Side-chain choices in a minibinder for a hydrogenase maturation factor

Our target is a hydrogenase maturation factor from Rhodospirillales, possibly a single domain of it. The site consists mainly of two loops, which offer hydrophobic side chains and exposed backbone, together with adjoining strand residues.

Here is the target: MCMAVPSRITAIDNGVATVEAFGQSRTTSLMLLADEVVVGDFVILGPGGTFAAEKVEPEMAAETLAYLTEVLAAGQA

And here is the starting minibinder, 94 residues long: SMGVEEVREFVEDLVRRIVEEGISRKRVVLEVLDKIDSEEVIYDAVDIVEELMEEYPEDSPEYKALDRIYQMLSFARDSVGDYLEYVAMRKARQ

Co-folded model of the target and the binder:
Amino acid sequence: MCMAVPSRITAIDNGVATVEAFGQSRTTSLMLLADEVVVGDFVILGPGGTFAAEKVEPEMAAETLAYLTEVLAAGQA
Amino acid sequence: SMGVEEVREFVEDLVRRIVEEGISRKRVVLEVLDKIDSEEVIYDAVDIVEELMEEYPEDSPEYKALDRIYQMLSFARDSVGDYLEYVAMRKARQ
């Protein structure tokens, strides 16, 4: 089962966001994102991670991240 | 898929609606994702936007609208594989 990982925006500069998930940061383009976002918002990255594809509501992001955390912890046992 | 003339009509109409009707950035993004859906169409759209930008003064609202569209298309061209995979995913959800 393929799960999209919500990434939190930590900085925005000239249409490029820095995003973080599970302690890993990367940059991604906001050029194709339909919704407006600010630092602190969550997004799902598109193929290759080169752009943000969708804005995710905070409650959904929290639920998804909590689930993925449990799955990763269980898989490491 | 759109031929070159259809791509030109799409771009010209989109510019007109941005300038005359003030359609939102969100609407512009969604229309580009809907219509610019193949490698050939991406390249045609880039060429058309570049051609049209030569026809307007840089301080005109038309040029500014074209520049907004150009930034999106340049990204699509520069990341064509990722872009087209995403466009295909969006269509599958509809």

Binder helix 2 lies against the target loop running from Leu30 to Glu36. Helix 5 covers the target's Pro47, Phe51 and their neighbours, and helix 4 reaches between the two regions. Nothing here is measured: every structure and every effect is a prediction. Each mutant is made from the best design so far, the incumbent, and compared with it.

1. We begin with D82T+E85K. In helix 5, Asp82 and Glu85 both rest on target Pro47, and Asp82 hydrogen-bonds to target Thr50. The mutant is predicted to bind worse, so we keep the start. Both new residues still touch Pro47, Thr82 reaches target Phe51, and binder Gln71 meets target Met31, but the hydrogen bond is gone. That loss or the charge reversal could be responsible.

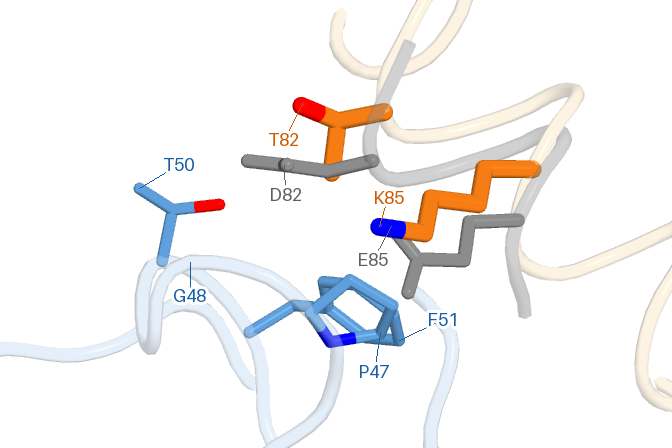
D82T+E85K beside target Pro47, Thr50 and Phe51, with old side chains gray, new ones orange and target residues blue. Throughout, dashed lines are the polar contacts of just the one model drawn; some don't hold up in repeat predictions, and the text doesn't count them.

2. Next comes R25Y+S79Y. Binder Arg25 hydrogen-bonds to the backbone of target Leu30 and Leu33, while Ser79, in a binder loop, only grazes target Thr50. The pair is expected to help, and this becomes the incumbent. Tyr25 bonds to the backbone of target Met31, Tyr79 lies against Thr50, and binder Gln71 picks up Met31. Fuller coverage of Thr50 may explain the gain, though we cannot separate the substitutions.

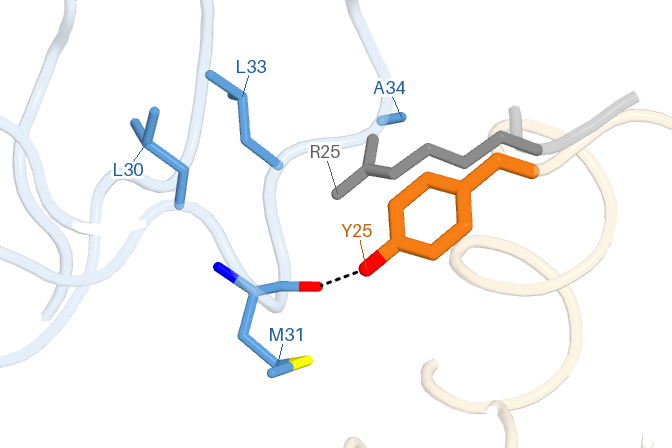
R25Y with target Leu30, Met31, Leu33 and Ala34.

3. D82E+M89E lengthens the acid bonded to target Thr50 and replaces a helix 5 methionine that brushes target Pro47. This is expected to hurt, and we set it aside. Glu82 touches Pro47 and Thr50 without the hydrogen bond, Glu89 stays peripheral, and binder Met72 and Phe75 lose their contact with target Met31. Keeping the charge at 82 may not be enough if the reach is different.

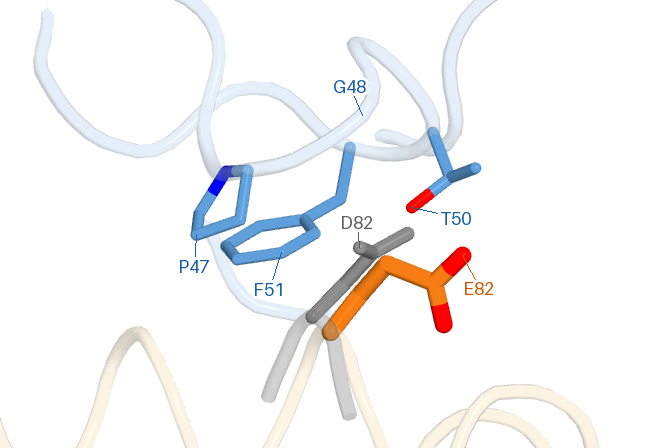
D82E with target Pro47, Gly48, Thr50 and Phe51.

4. Now consider V29M+Q71G. Val29 in helix 2 sits against target Leu32 and Ala34, and Gln71 in helix 4 against target Met31. The mutant is predicted to bind far worse. Met29 keeps only Leu32, Gly71 hardly reaches Met31, and binder Tyr25, Met72 and Phe75 also let go of Met31. A longer residue at 29 may displace the loop, and glycine may loosen helix 4.

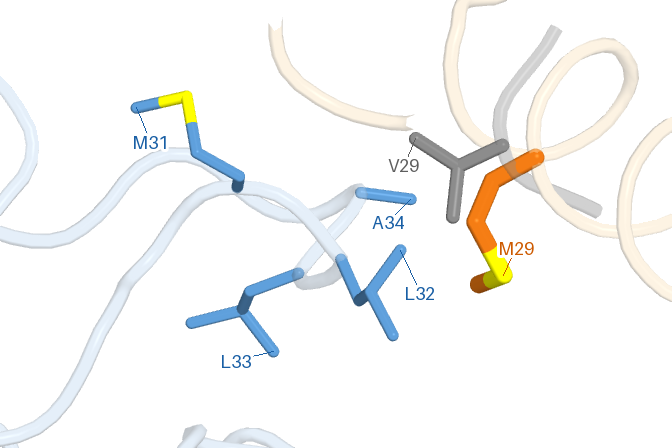
V29M with the target loop from Met31 to Ala34.

5. Y25W+E85Y changes the tyrosine bonded to the backbone of target Met31 and the glutamate on target Pro47. Predicted binding is much worse. Tyr85 holds on to Pro47, but Trp25 merely skims target Leu33 and Ala34, and nearby binder residues lose packing against target Met31 and Leu32. The bulky indole probably cannot place its hydrogen-bond donor where this loop needs one.

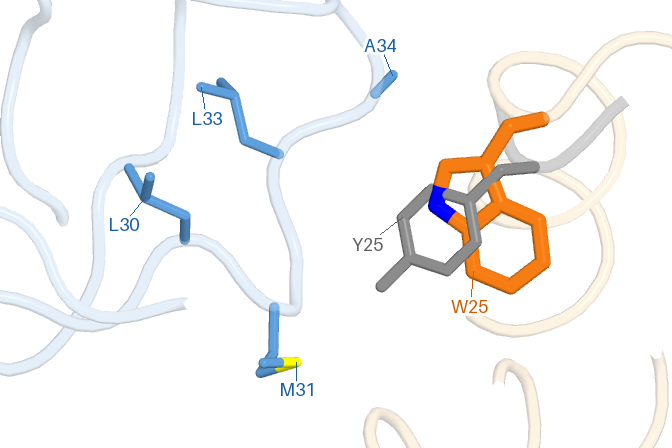
Y25W with target Leu30, Met31, Leu33 and Ala34.

6. In K26R+R68L, the helix 2 lysine touches target Ala34 and forms a salt bridge with target Asp35, whereas the helix 4 arginine has no lasting target contact. This mutant is predicted to bind better, and we carry both substitutions forward. Arg26 keeps the same partners, and Leu68 stays off the interface, so the contacts do not explain the gain. Arginine may simply pair more favorably with the carboxylate.

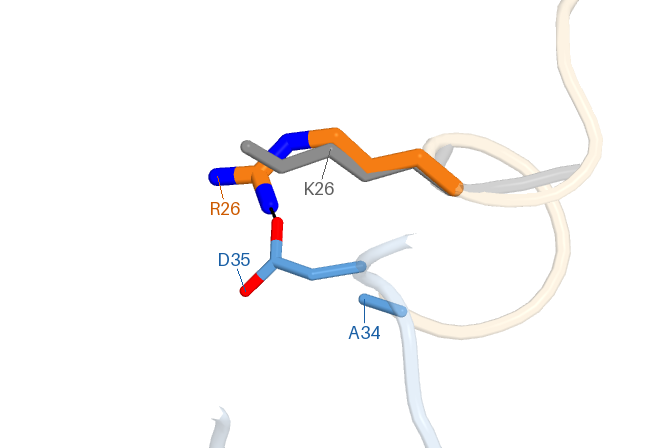
K26R with target Ala34 and Asp35.

7. What about Q71F+M89L? Binder Gln71 leans on target Met31, and Met89 lies at the fringe of target Pro47. These substitutions are expected to hurt badly. The complex has no reliable predicted arrangement, leaving us no new contacts to read. A rigid ring at 71 might crowd Met31, but that is conjecture.

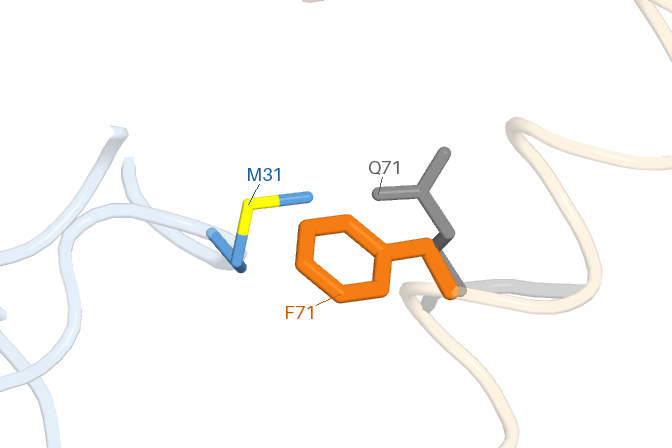
Q71F with target Met31.

8. Y79F+E85V removes the hydroxyl from the binder ring on target Thr50, and the acid beside target Pro47. The mutant is predicted to bind far worse. Phe79 and Val85 keep those same neighbours, so the contacts offer no explanation. Valine's poor fit in helices could matter, as could the loss of two polar groups.

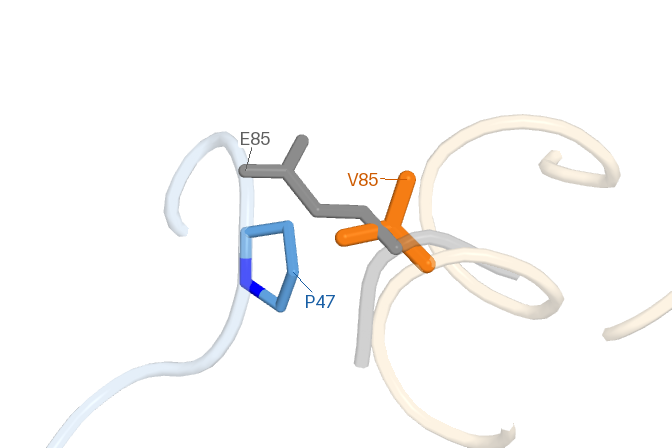
E85V with target Pro47.

9. Further along helix 5 we have Y86R+R93E. Tyr86 covers target Pro47, Phe51 and Ala53 and hydrogen-bonds to the Ala53 backbone, while Arg93 pairs with target Glu54. The combination is expected to hurt greatly, and the binder cannot be placed with confidence. Plausibly, it suffers both from losing a ring over a hydrophobic patch and from setting an acid opposite an acid.

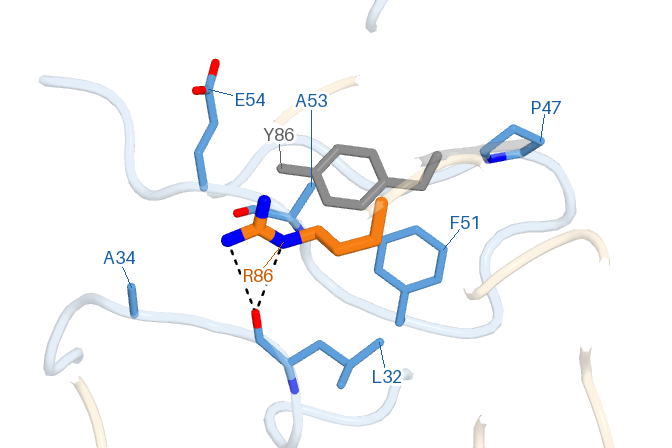
Y86R with target residues including Pro47, Phe51, Ala53 and Glu54.

10. D82Y+Y86W enlarges two binder residues that flank target Pro47 and hydrogen-bond to target Thr50 and Ala53, respectively. Binding is predicted to be far worse. Tyr82 now also touches target Gly48, and Trp86 target Glu54, but both hydrogen bonds disappear and binder Phe75 leaves Thr50. Extra surface apparently does not make up for the polar interactions given away.

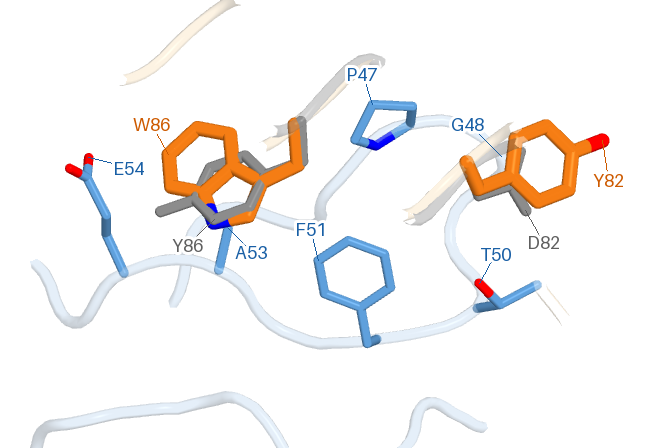
D82Y+Y86W with target Pro47, Gly48, Thr50, Phe51, Ala53 and Glu54.

11. Take V29D+F75L. Binder Val29 meets target Leu32 and Ala34, while Phe75, in helix 4, spans target Ser29, Met31, Leu32, Thr50 and Phe51. This mutant is predicted to bind much worse, with no dependable picture of the complex. Burying a charge against Leu32 is a likely cost, although the leucine's share is unknown.

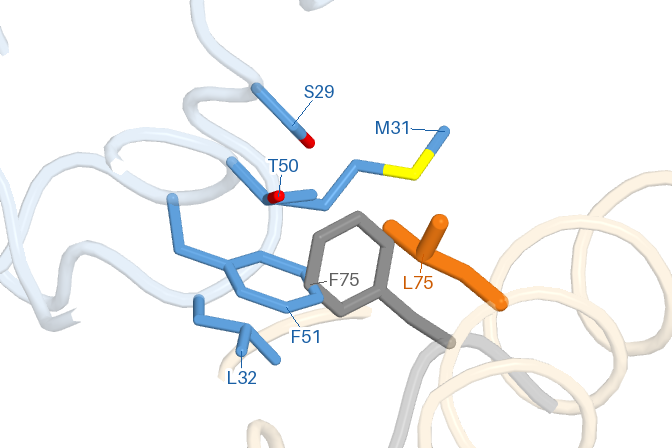
F75L with target Ser29, Met31, Leu32, Thr50 and Phe51.

12. Q71I+D82L puts hydrophobic side chains in place of the glutamine on target Met31 and the aspartate bonded to target Thr50. We expect it to hurt severely, and the prediction settles on no trustworthy binding position. Leucine cannot supply the aspartate's hydrogen bond, which may be part of the reason.

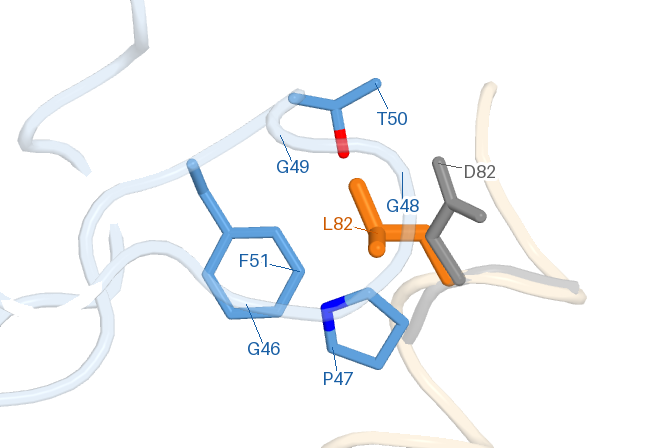
D82L laid onto the incumbent's pose, with target Gly46 through Phe51.

13. In L30Y+F75R, the binder's own Leu30 starts out against target Ala34, and Phe75 bridges the two target loops. The result is predicted to bind far worse. Tyr30 retains Ala34, and Arg75 retains target Ser29, Met31 and Leu32 but gives up Thr50 and Phe51. A charged group probably suits this largely hydrophobic spot poorly.

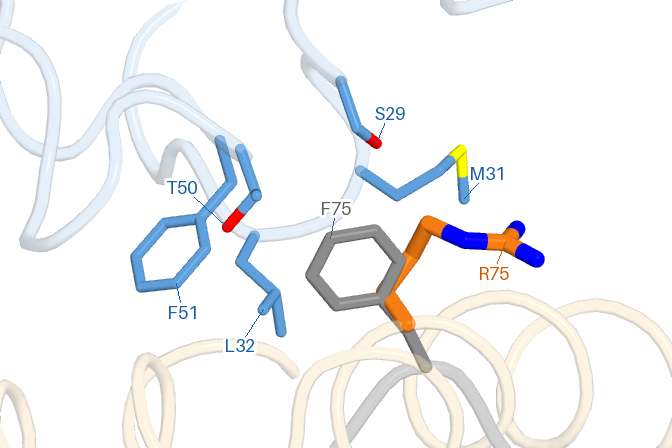
F75R with target Ser29, Met31, Leu32, Thr50 and Phe51.

14. Y83I+Y86R replaces two helix 5 rings, one on target Leu32, the other over target Pro47, Phe51 and Ala53. This is expected to hurt a great deal. Ile83 adds Phe51, while Arg86 keeps the backbone bond to Ala53 but loses Pro47, and binder Phe75 slips off target Thr50. That backbone bond seems insufficient without the aromatic packing.

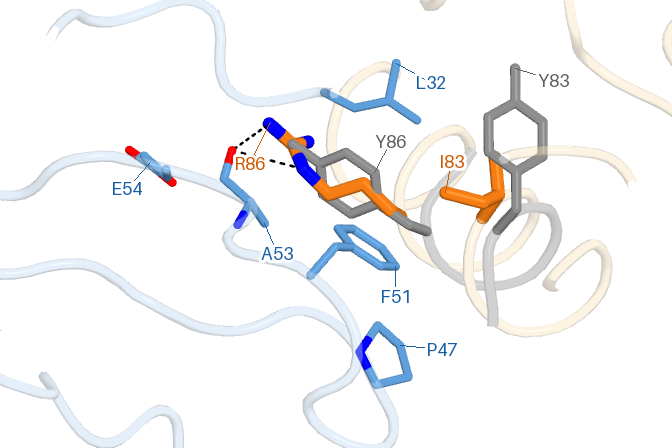
Y83I+Y86R with target Leu32, Pro47, Phe51, Ala53 and Glu54.

15. Y25R+F75V puts arginine back in place of the tyrosine bonded to target Met31, and shrinks the residue between the target loops. The mutant is predicted to bind better and takes over as incumbent. Arg25 bonds to the backbone of target Leu30, Met31 and Leu33, and Val75 keeps the ring's partners except Thr50. Binder Val29 gains Leu33, while Tyr86 loses its bond to target Ala53. Perhaps the smaller residue lets helix 2 settle closer to its loop, but the credit belongs to the pair.

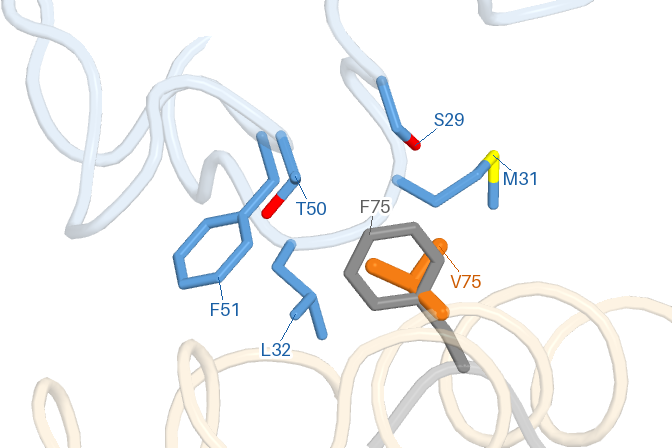
F75V with target Ser29, Met31, Leu32, Thr50 and Phe51.

16. L30W+M72F introduces rings where binder Leu30 touches target Ala34 and binder Met72 touches target Met31. Predicted binding is far worse. The new residues keep those partners, but binder Val29 loses target Leu32, and Val75 loses target Ser29. The added bulk may prop the surfaces apart.

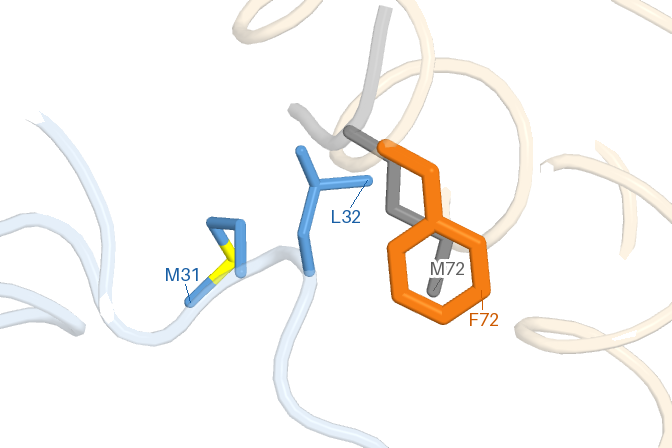
M72F with target Met31 and Leu32.

17. D82F+Y86M exchanges the aspartate bonded to target Thr50 and the tyrosine over target Pro47, Phe51 and Ala53. The pair is expected to hurt heavily, so the incumbent stands. No convincing bound arrangement emerges, and we can only suspect the lost hydrogen bond and the lost ring at 86.

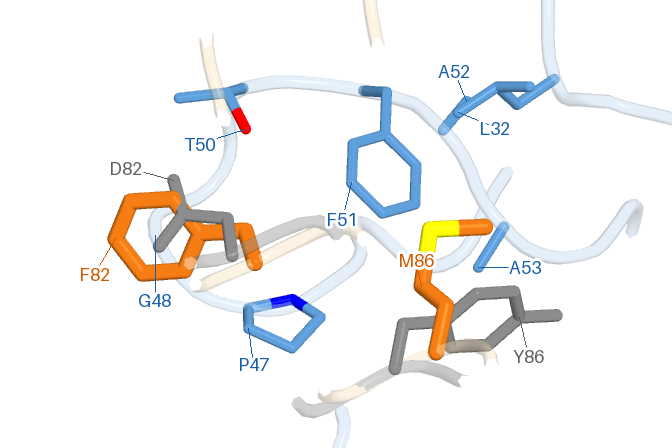
D82F+Y86M laid onto the incumbent's pose, with target residues including Pro47, Thr50, Phe51 and Ala53.

The best design of the series is therefore mutant 15, which is predicted to bind far better than the start and has a confidently modelled interface. It carries K26R+R68L+F75V+S79Y, with position 25 back at arginine.

Its sequence is: SMGVEEVREFVEDLVRRIVEEGISRRRVVLEVLDKIDSEEVIYDAVDIVEELMEEYPEDSPEYKALDLIYQMLSVARDYVGDYLEYVAMRKARQ

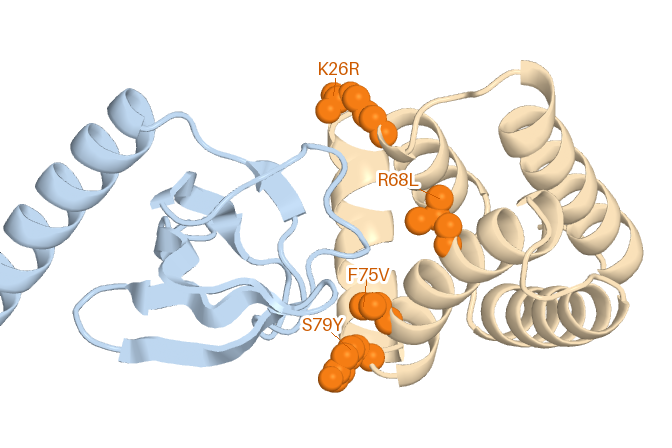
The final complex, with the target pale blue, the binder pale orange and side chains that differ from the start as orange spheres.

So what does this target want? Along its first loop, the predictions favor binder Arg25 donating hydrogen bonds to exposed backbone, Arg26 facing target Asp35, and modest hydrophobic residues, Val29 and Leu30, against target Leu32 to Ala34. Binder Gln71 and Met72 cover target Met31. Between the loops they favor a nonpolar residue at binder position 75, where valine suffices alongside Arg25, and a tyrosine at 79 against target Thr50.

On helix 5, they favor the short acid Asp82 for its bond to target Thr50, Tyr83 on target Leu32, Glu85 beside target Pro47, the Tyr86 ring over target Pro47, Phe51 and Ala53, and Arg93 opposite target Glu54.

Because the substitutions come in pairs, each single-position preference is an inference. With that caution, the predictions argue against charge at binder positions 29, 75 and 86, tryptophan at 25, large rings at 30, 71 and 72, and trading the Asp82 hydrogen bond for more hydrophobic surface.